Design review of a nanobody against the protease Prp

The target was the ribosomal processing cysteine protease Prp from Eubacteriales.

Target sequence: MIEVSVQKDSISVIGHAGYAPPGQDIVCSAVTTHVQALAASIDNLTDDTPDYTIAPGVFILKIKDLSEKSRTLVDSFFIGICGIVDAYSDYVRIV

Starting nanobody, numbered sequentially rather than by an antibody scheme: EVQLVESGGGLVQAGGSLRLSCVASGITVSDSRLAWYRQPPGNERDWVATILKKLIHYADSVKGRFTVSRDNAKNTLYLQMNSLEPEDTATYYCWDFYERIWGQGTLVTVSS

All structures and binding changes described here came from computational prediction, not measurement.

The first mutant, Y98Q, was predicted to be unfavorable for binding relative to the starting design, which remained the reference. In CDR3, Y98 had rested against target helix residues R71, V74 and D75, hydrogen bonding to D75 and the R71 backbone. The mutant could not be placed reliably, suggesting that glutamine was a poor substitute for the broad aromatic ring.

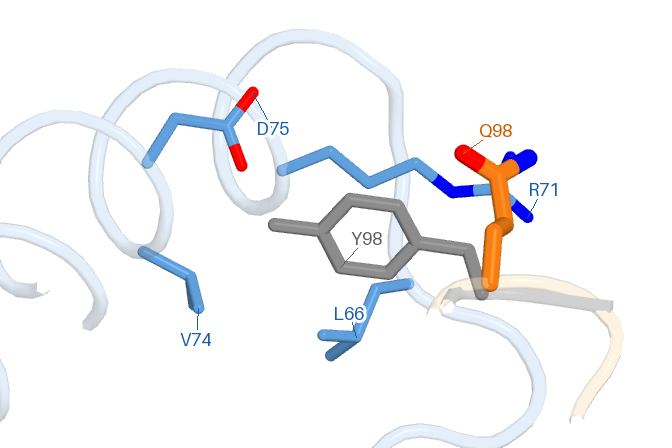
Y98Q is overlaid on the reference pose, with the old side chain gray, the new one orange and target L66, R71, V74 and D75 blue. Only one of the repeated predictions is pictured each time, with dashes for its possible hydrogen bonds; the description keeps to bonds found in a majority of the models.

Introduced into CDR2, T50A was about neutral for predicted binding and was not kept. Alanine gave up threonine's contact with target F78, and binder Y98 and R100 also shed some interactions. The threonine contact therefore seemed dispensable here.

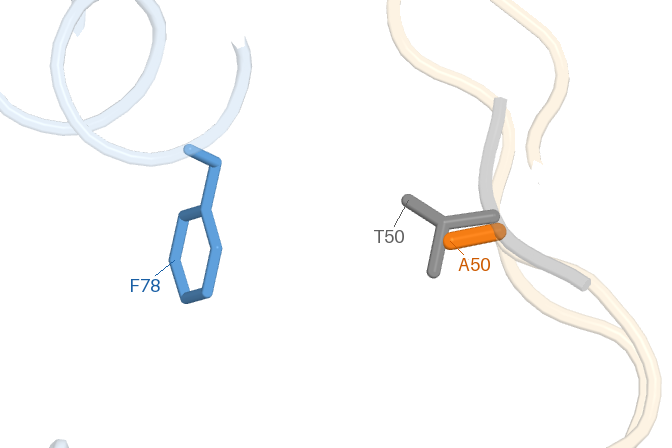
T50A is shown beside target F78.

All told, the L52K+L55N+F97R mutant was predicted to bind far more weakly. Binder L52 and L55 had covered target F78 and I79, respectively, while binder F97 met target V6, I11 and V74. No dependable complex emerged. Charged and polar groups probably suited these greasy surfaces badly, though no single replacement could be blamed.

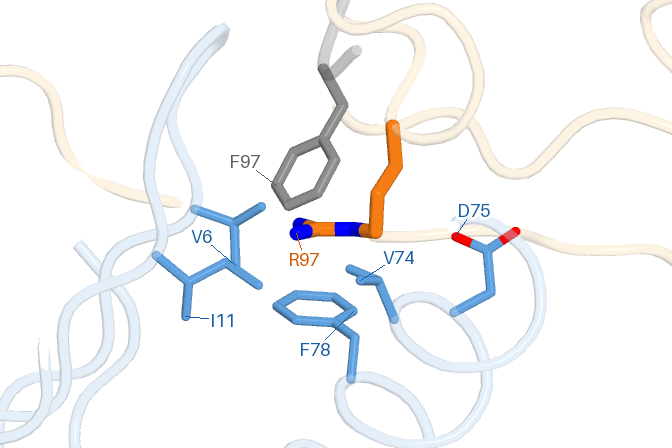
F97R is shown with target V6, I11, V74, D75 and F78.

R33I left the modelled hold on the target looser than that of the reference. In CDR1, R33 had formed salt bridges with target E68 and D75. The mutant's placement was uncertain, but isoleucine cannot offer a carboxylate either a charge or a hydrogen bond, which may explain the loss.

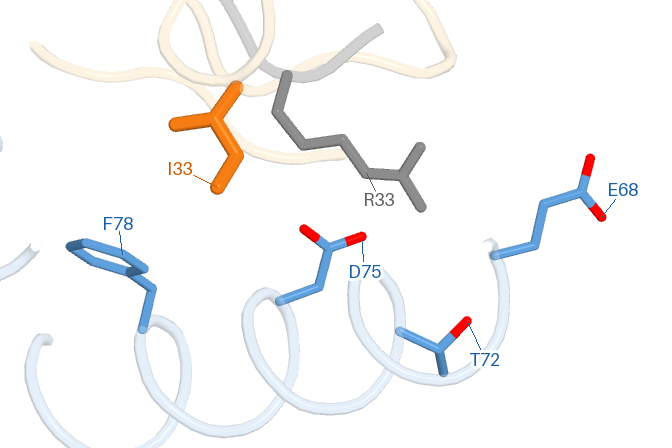
R33I is shown with target E68, T72, D75 and F78.

With L52E+F97W+Y98L, affinity was expected to decrease sharply, and the model found no convincing binding position. The replacements put a charge where the binder had touched target F78, enlarged the ring that had faced target V6, and removed the tyrosine's hydrogen bonding group. Any of these could have contributed.

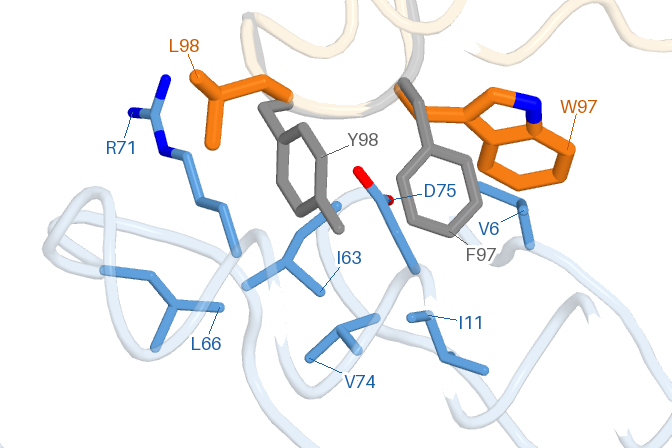
F97W+Y98L is overlaid on the reference pose near target V6, I11, R71, V74 and D75.

The predicted effect of Y98N was strongly unfavorable. The tyrosine had spanned target R71, V74 and D75, whereas the asparagine mutant had no well-defined placement. Together with the glutamine result, this suggested that a small amide could not supply the reach and surface of the ring.

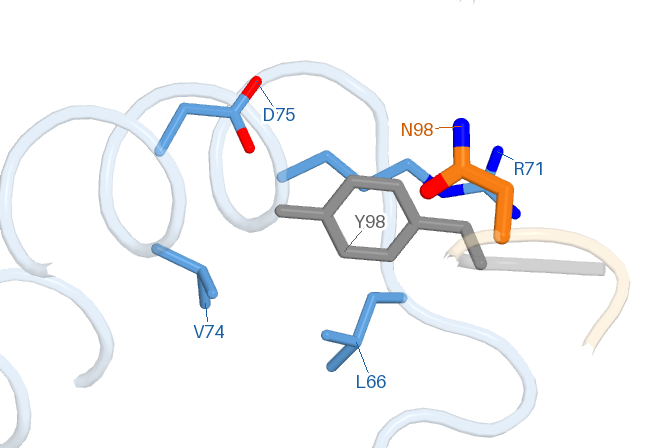
Y98N is overlaid on the reference pose near target L66, R71, V74 and D75.

Introduced into the reference, L52I made little difference to computed binding and was not adopted. Isoleucine kept the contact with target F78 and added target D75, while other binder residues gained and lost contacts. A hydrophobic side chain of the same size appeared acceptable.

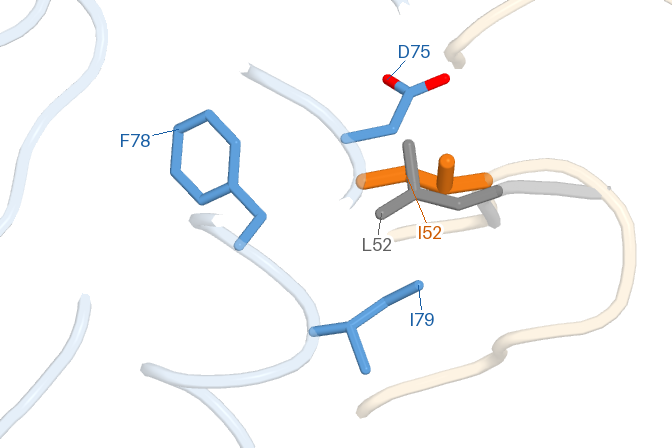
L52I is shown with target D75, F78 and I79.

Overall, the L55E mutant bound more weakly in the prediction. Leucine had lain against target I79, and with glutamate the complex could not be modelled with confidence. The cost of bringing a carboxylate onto a nonpolar patch was a plausible cause.

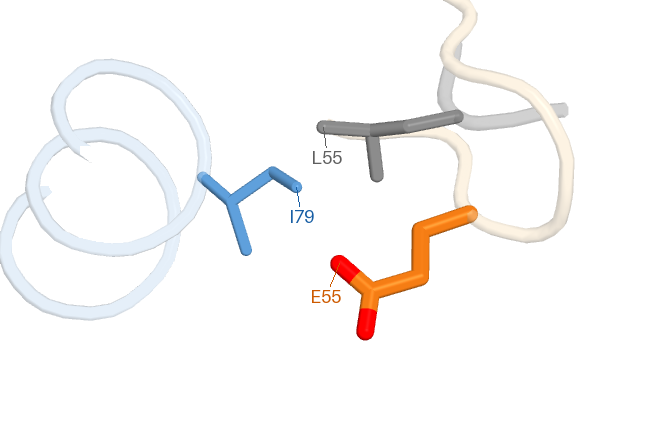
L55E is shown beside target I79.

R100S tightened the predicted hold, and this mutant became the reference. The CDR3 arginine had touched target D9 and I63 but sat near the positive charge of target K64. Serine removed that likely repulsion and hydrogen bonded to D9. Elsewhere, binder W47 gained target V95, while binder Y98 gained target I63 but lost its hydrogen bonds and its contact with target V74.

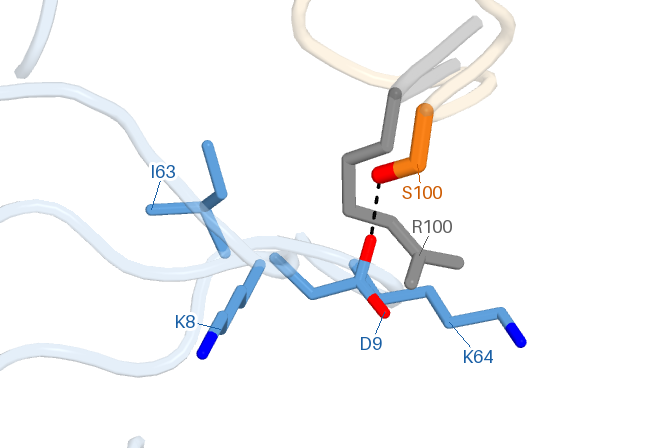
R100S is shown with target K8, D9, I63 and K64.

With F97I, affinity was expected to stay about level, so the reference was unchanged. Both side chains touched target V6, suggesting that this CDR3 position did not require a ring. Binder Y98 recovered its hydrogen bonds and its contact with target V74, without evident net benefit.

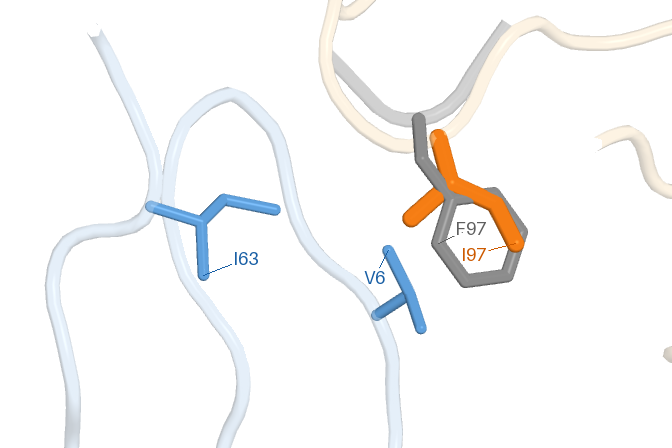
F97I is shown with target V6 and I63.

For R33F+H57M+Y98R, the computed effect on binding was very unfavorable, and no trustworthy arrangement was found. The replacements removed the groups behind the salt bridges to target E68 and D75, the hydrogen bond to target D86, and the ring contacts with target I63 and R71. Binder R98 might also have repelled target R71, but the effects were not separable.

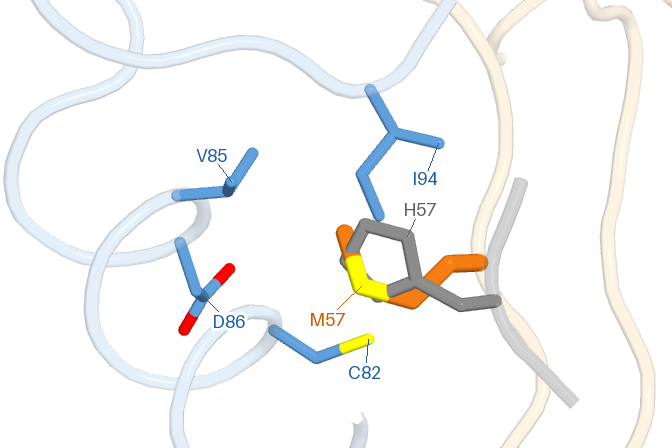
H57M is shown with target C82, V85, D86 and I94.

Introduced together, S30E+H57Q+F97I improved predicted binding, and all were carried into the new reference. Binder position 30 made no lasting contact before or after. In CDR2, Q57 kept histidine's contact with target C82 and hydrogen bond to target D86, but lost target V85 and I94. Binder I97 only grazed target V6 and I63, and binder Y98 regained its hydrogen bonds. Since F97I alone had been neutral, the gain probably involved at least one other replacement, though the contacts did not explain it.

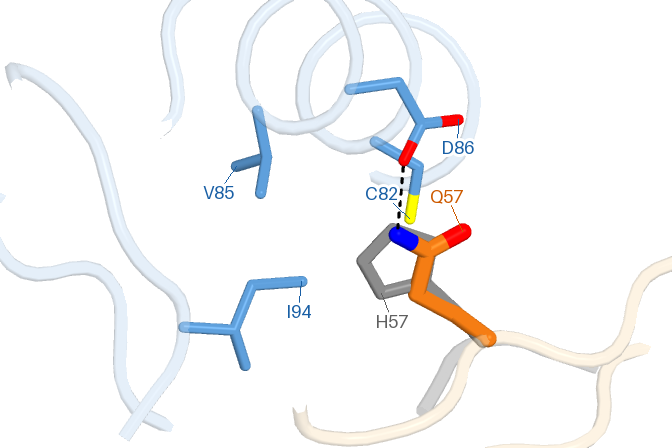
H57Q is shown with target C82, V85, D86 and I94.

All told, the L52N mutant was modelled as binding much more weakly. Leucine had lain across target D75, F78 and I79, whereas asparagine made only a hydrogen bond to D75, and binder T50 also lost touch with F78. The polar bond apparently could not repay the lost hydrophobic cover.

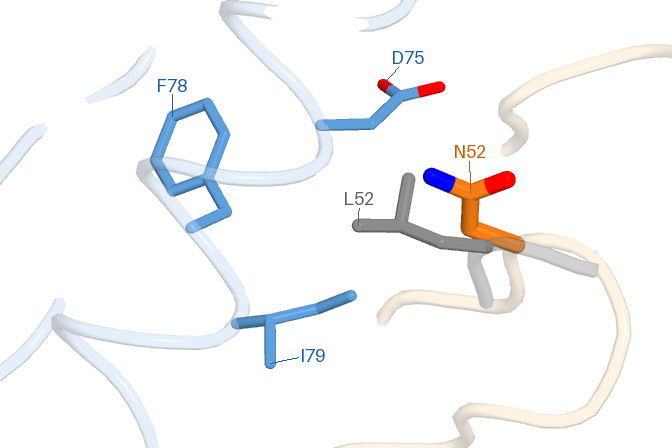
L52N is shown with target D75, F78 and I79.

R33H left the computed grip tighter and joined the reference. Histidine traded the salt bridges with target E68 and D75 for a hydrogen bond to D75 and contact with target F78. Binder L55, Q57 and I97 settled against target C82, I94 and V6, respectively, although salt bridges from binder K63 to target D86 and binder E99 to target R71 disappeared. A compact residue that, unlike isoleucine, could still hydrogen bond may have allowed a closer fit.

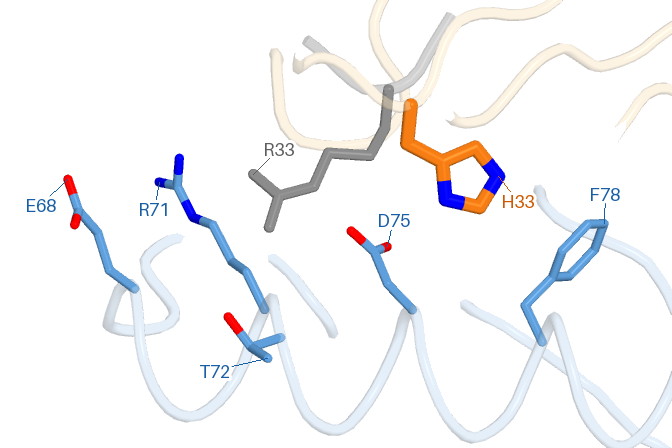
R33H is shown with target E68, R71, T72, D75 and F78.

With E30S+H33R+S100D, affinity was predicted to decrease, and the reference stood. Binder position 30 still had no stable contact. Arginine restored its salt bridges but lay near the like charge of target R71. Aspartate touched target K8 but lost serine's hydrogen bond to target D9 and the backbone hydrogen bond to K8. Undoing the histidine gain probably hurt, and an acid near D9 may have added to the cost.

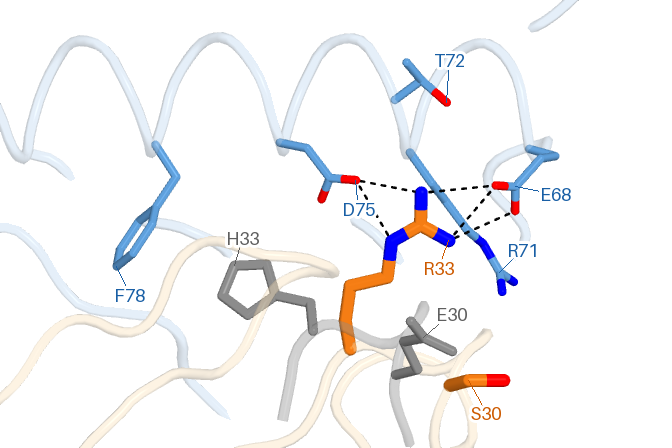
E30S+H33R is shown with target E68, R71, T72, D75 and F78.

The modelled effect of L55V was favorable for binding, making this mutant the reference. Valine retained leucine's contacts with target I79 and C82 and gave up target F78. The shorter hydrophobic side chain may have fitted the helix more comfortably, but no new contact accounted for the gain.

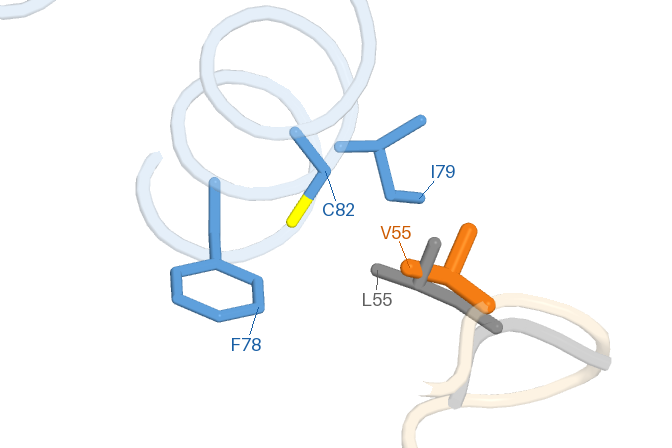
L55V is shown with target F78, I79 and C82.

Introduced into this binder, L52W was a large setback for predicted binding. Tryptophan added target F78 to leucine's contacts with target D75 and I79. However, binder T50 lost F78, binder V55 lost I79, and binder S100 lost its backbone hydrogen bond to target K8. The bulky ring probably pushed other parts of the binder out of position.

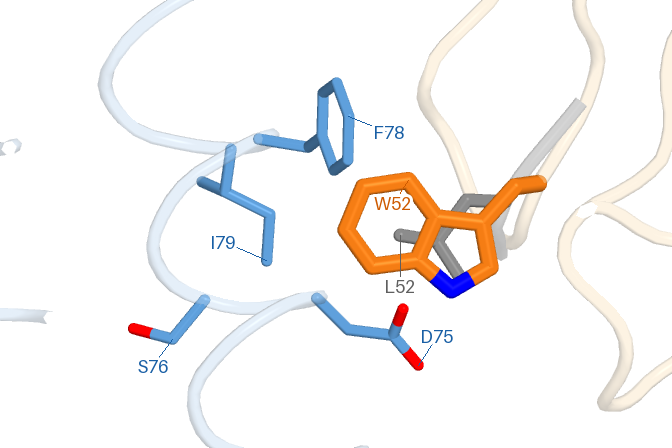
L52W is shown with target D75, S76, F78 and I79.

The best design overall carried S30E+R33H+L55V+H57Q+F97I+R100S. It was predicted to bind far better than the starting nanobody, and its interface was modelled with confidence.

Final sequence: EVQLVESGGGLVQAGGSLRLSCVASGITVEDSHLAWYRQPPGNERDWVATILKKVIQYADSVKGRFTVSRDNAKNTLYLQMNSLEPEDTATYYCWDIYESIWGQGTLVTVSS

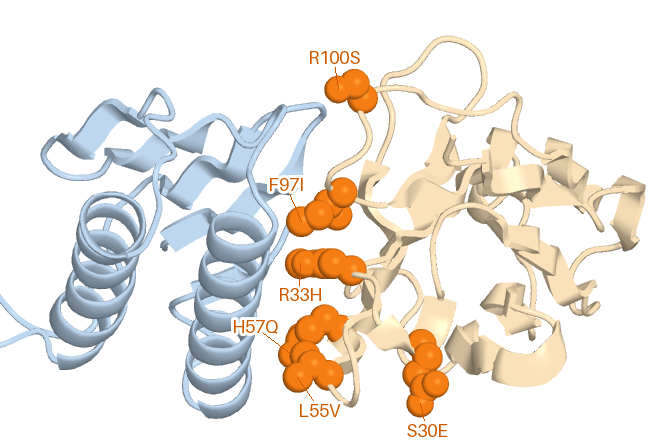
The final complex is shown with the target pale blue, the binder pale orange and the side chains that differ from the start as orange spheres.

The predictions favored a binder that covered the target's helical face from R71 to D86 with closely fitting side chains. On the binder, that meant tyrosine at 98 for ring contacts and hydrogen bonds around target R71 and D75, and histidine at 33 to engage target D75 and F78. It also meant a leucine-sized hydrophobe at 52 and valine at 55, both near target I79. Binder Q57 supplied a hydrogen bond to target D86, although its own contribution was never isolated.

Along the neighboring target strands and loops, the predictions favored a small, neutral hydrogen bonding residue at binder position 100, beside target K8 and D9, and accepted isoleucine or phenylalanine at 97 against target V6. Binder Y37, W47 and W95 also lined this region but were never varied. The models argued against amides at binder position 98, polar or oversized residues at 52, an acid at 55, a purely aliphatic residue at 33, and a positive charge near target K64. Hydrophobic fit and well-placed hydrogen bonds appeared to matter more than keeping salt bridges.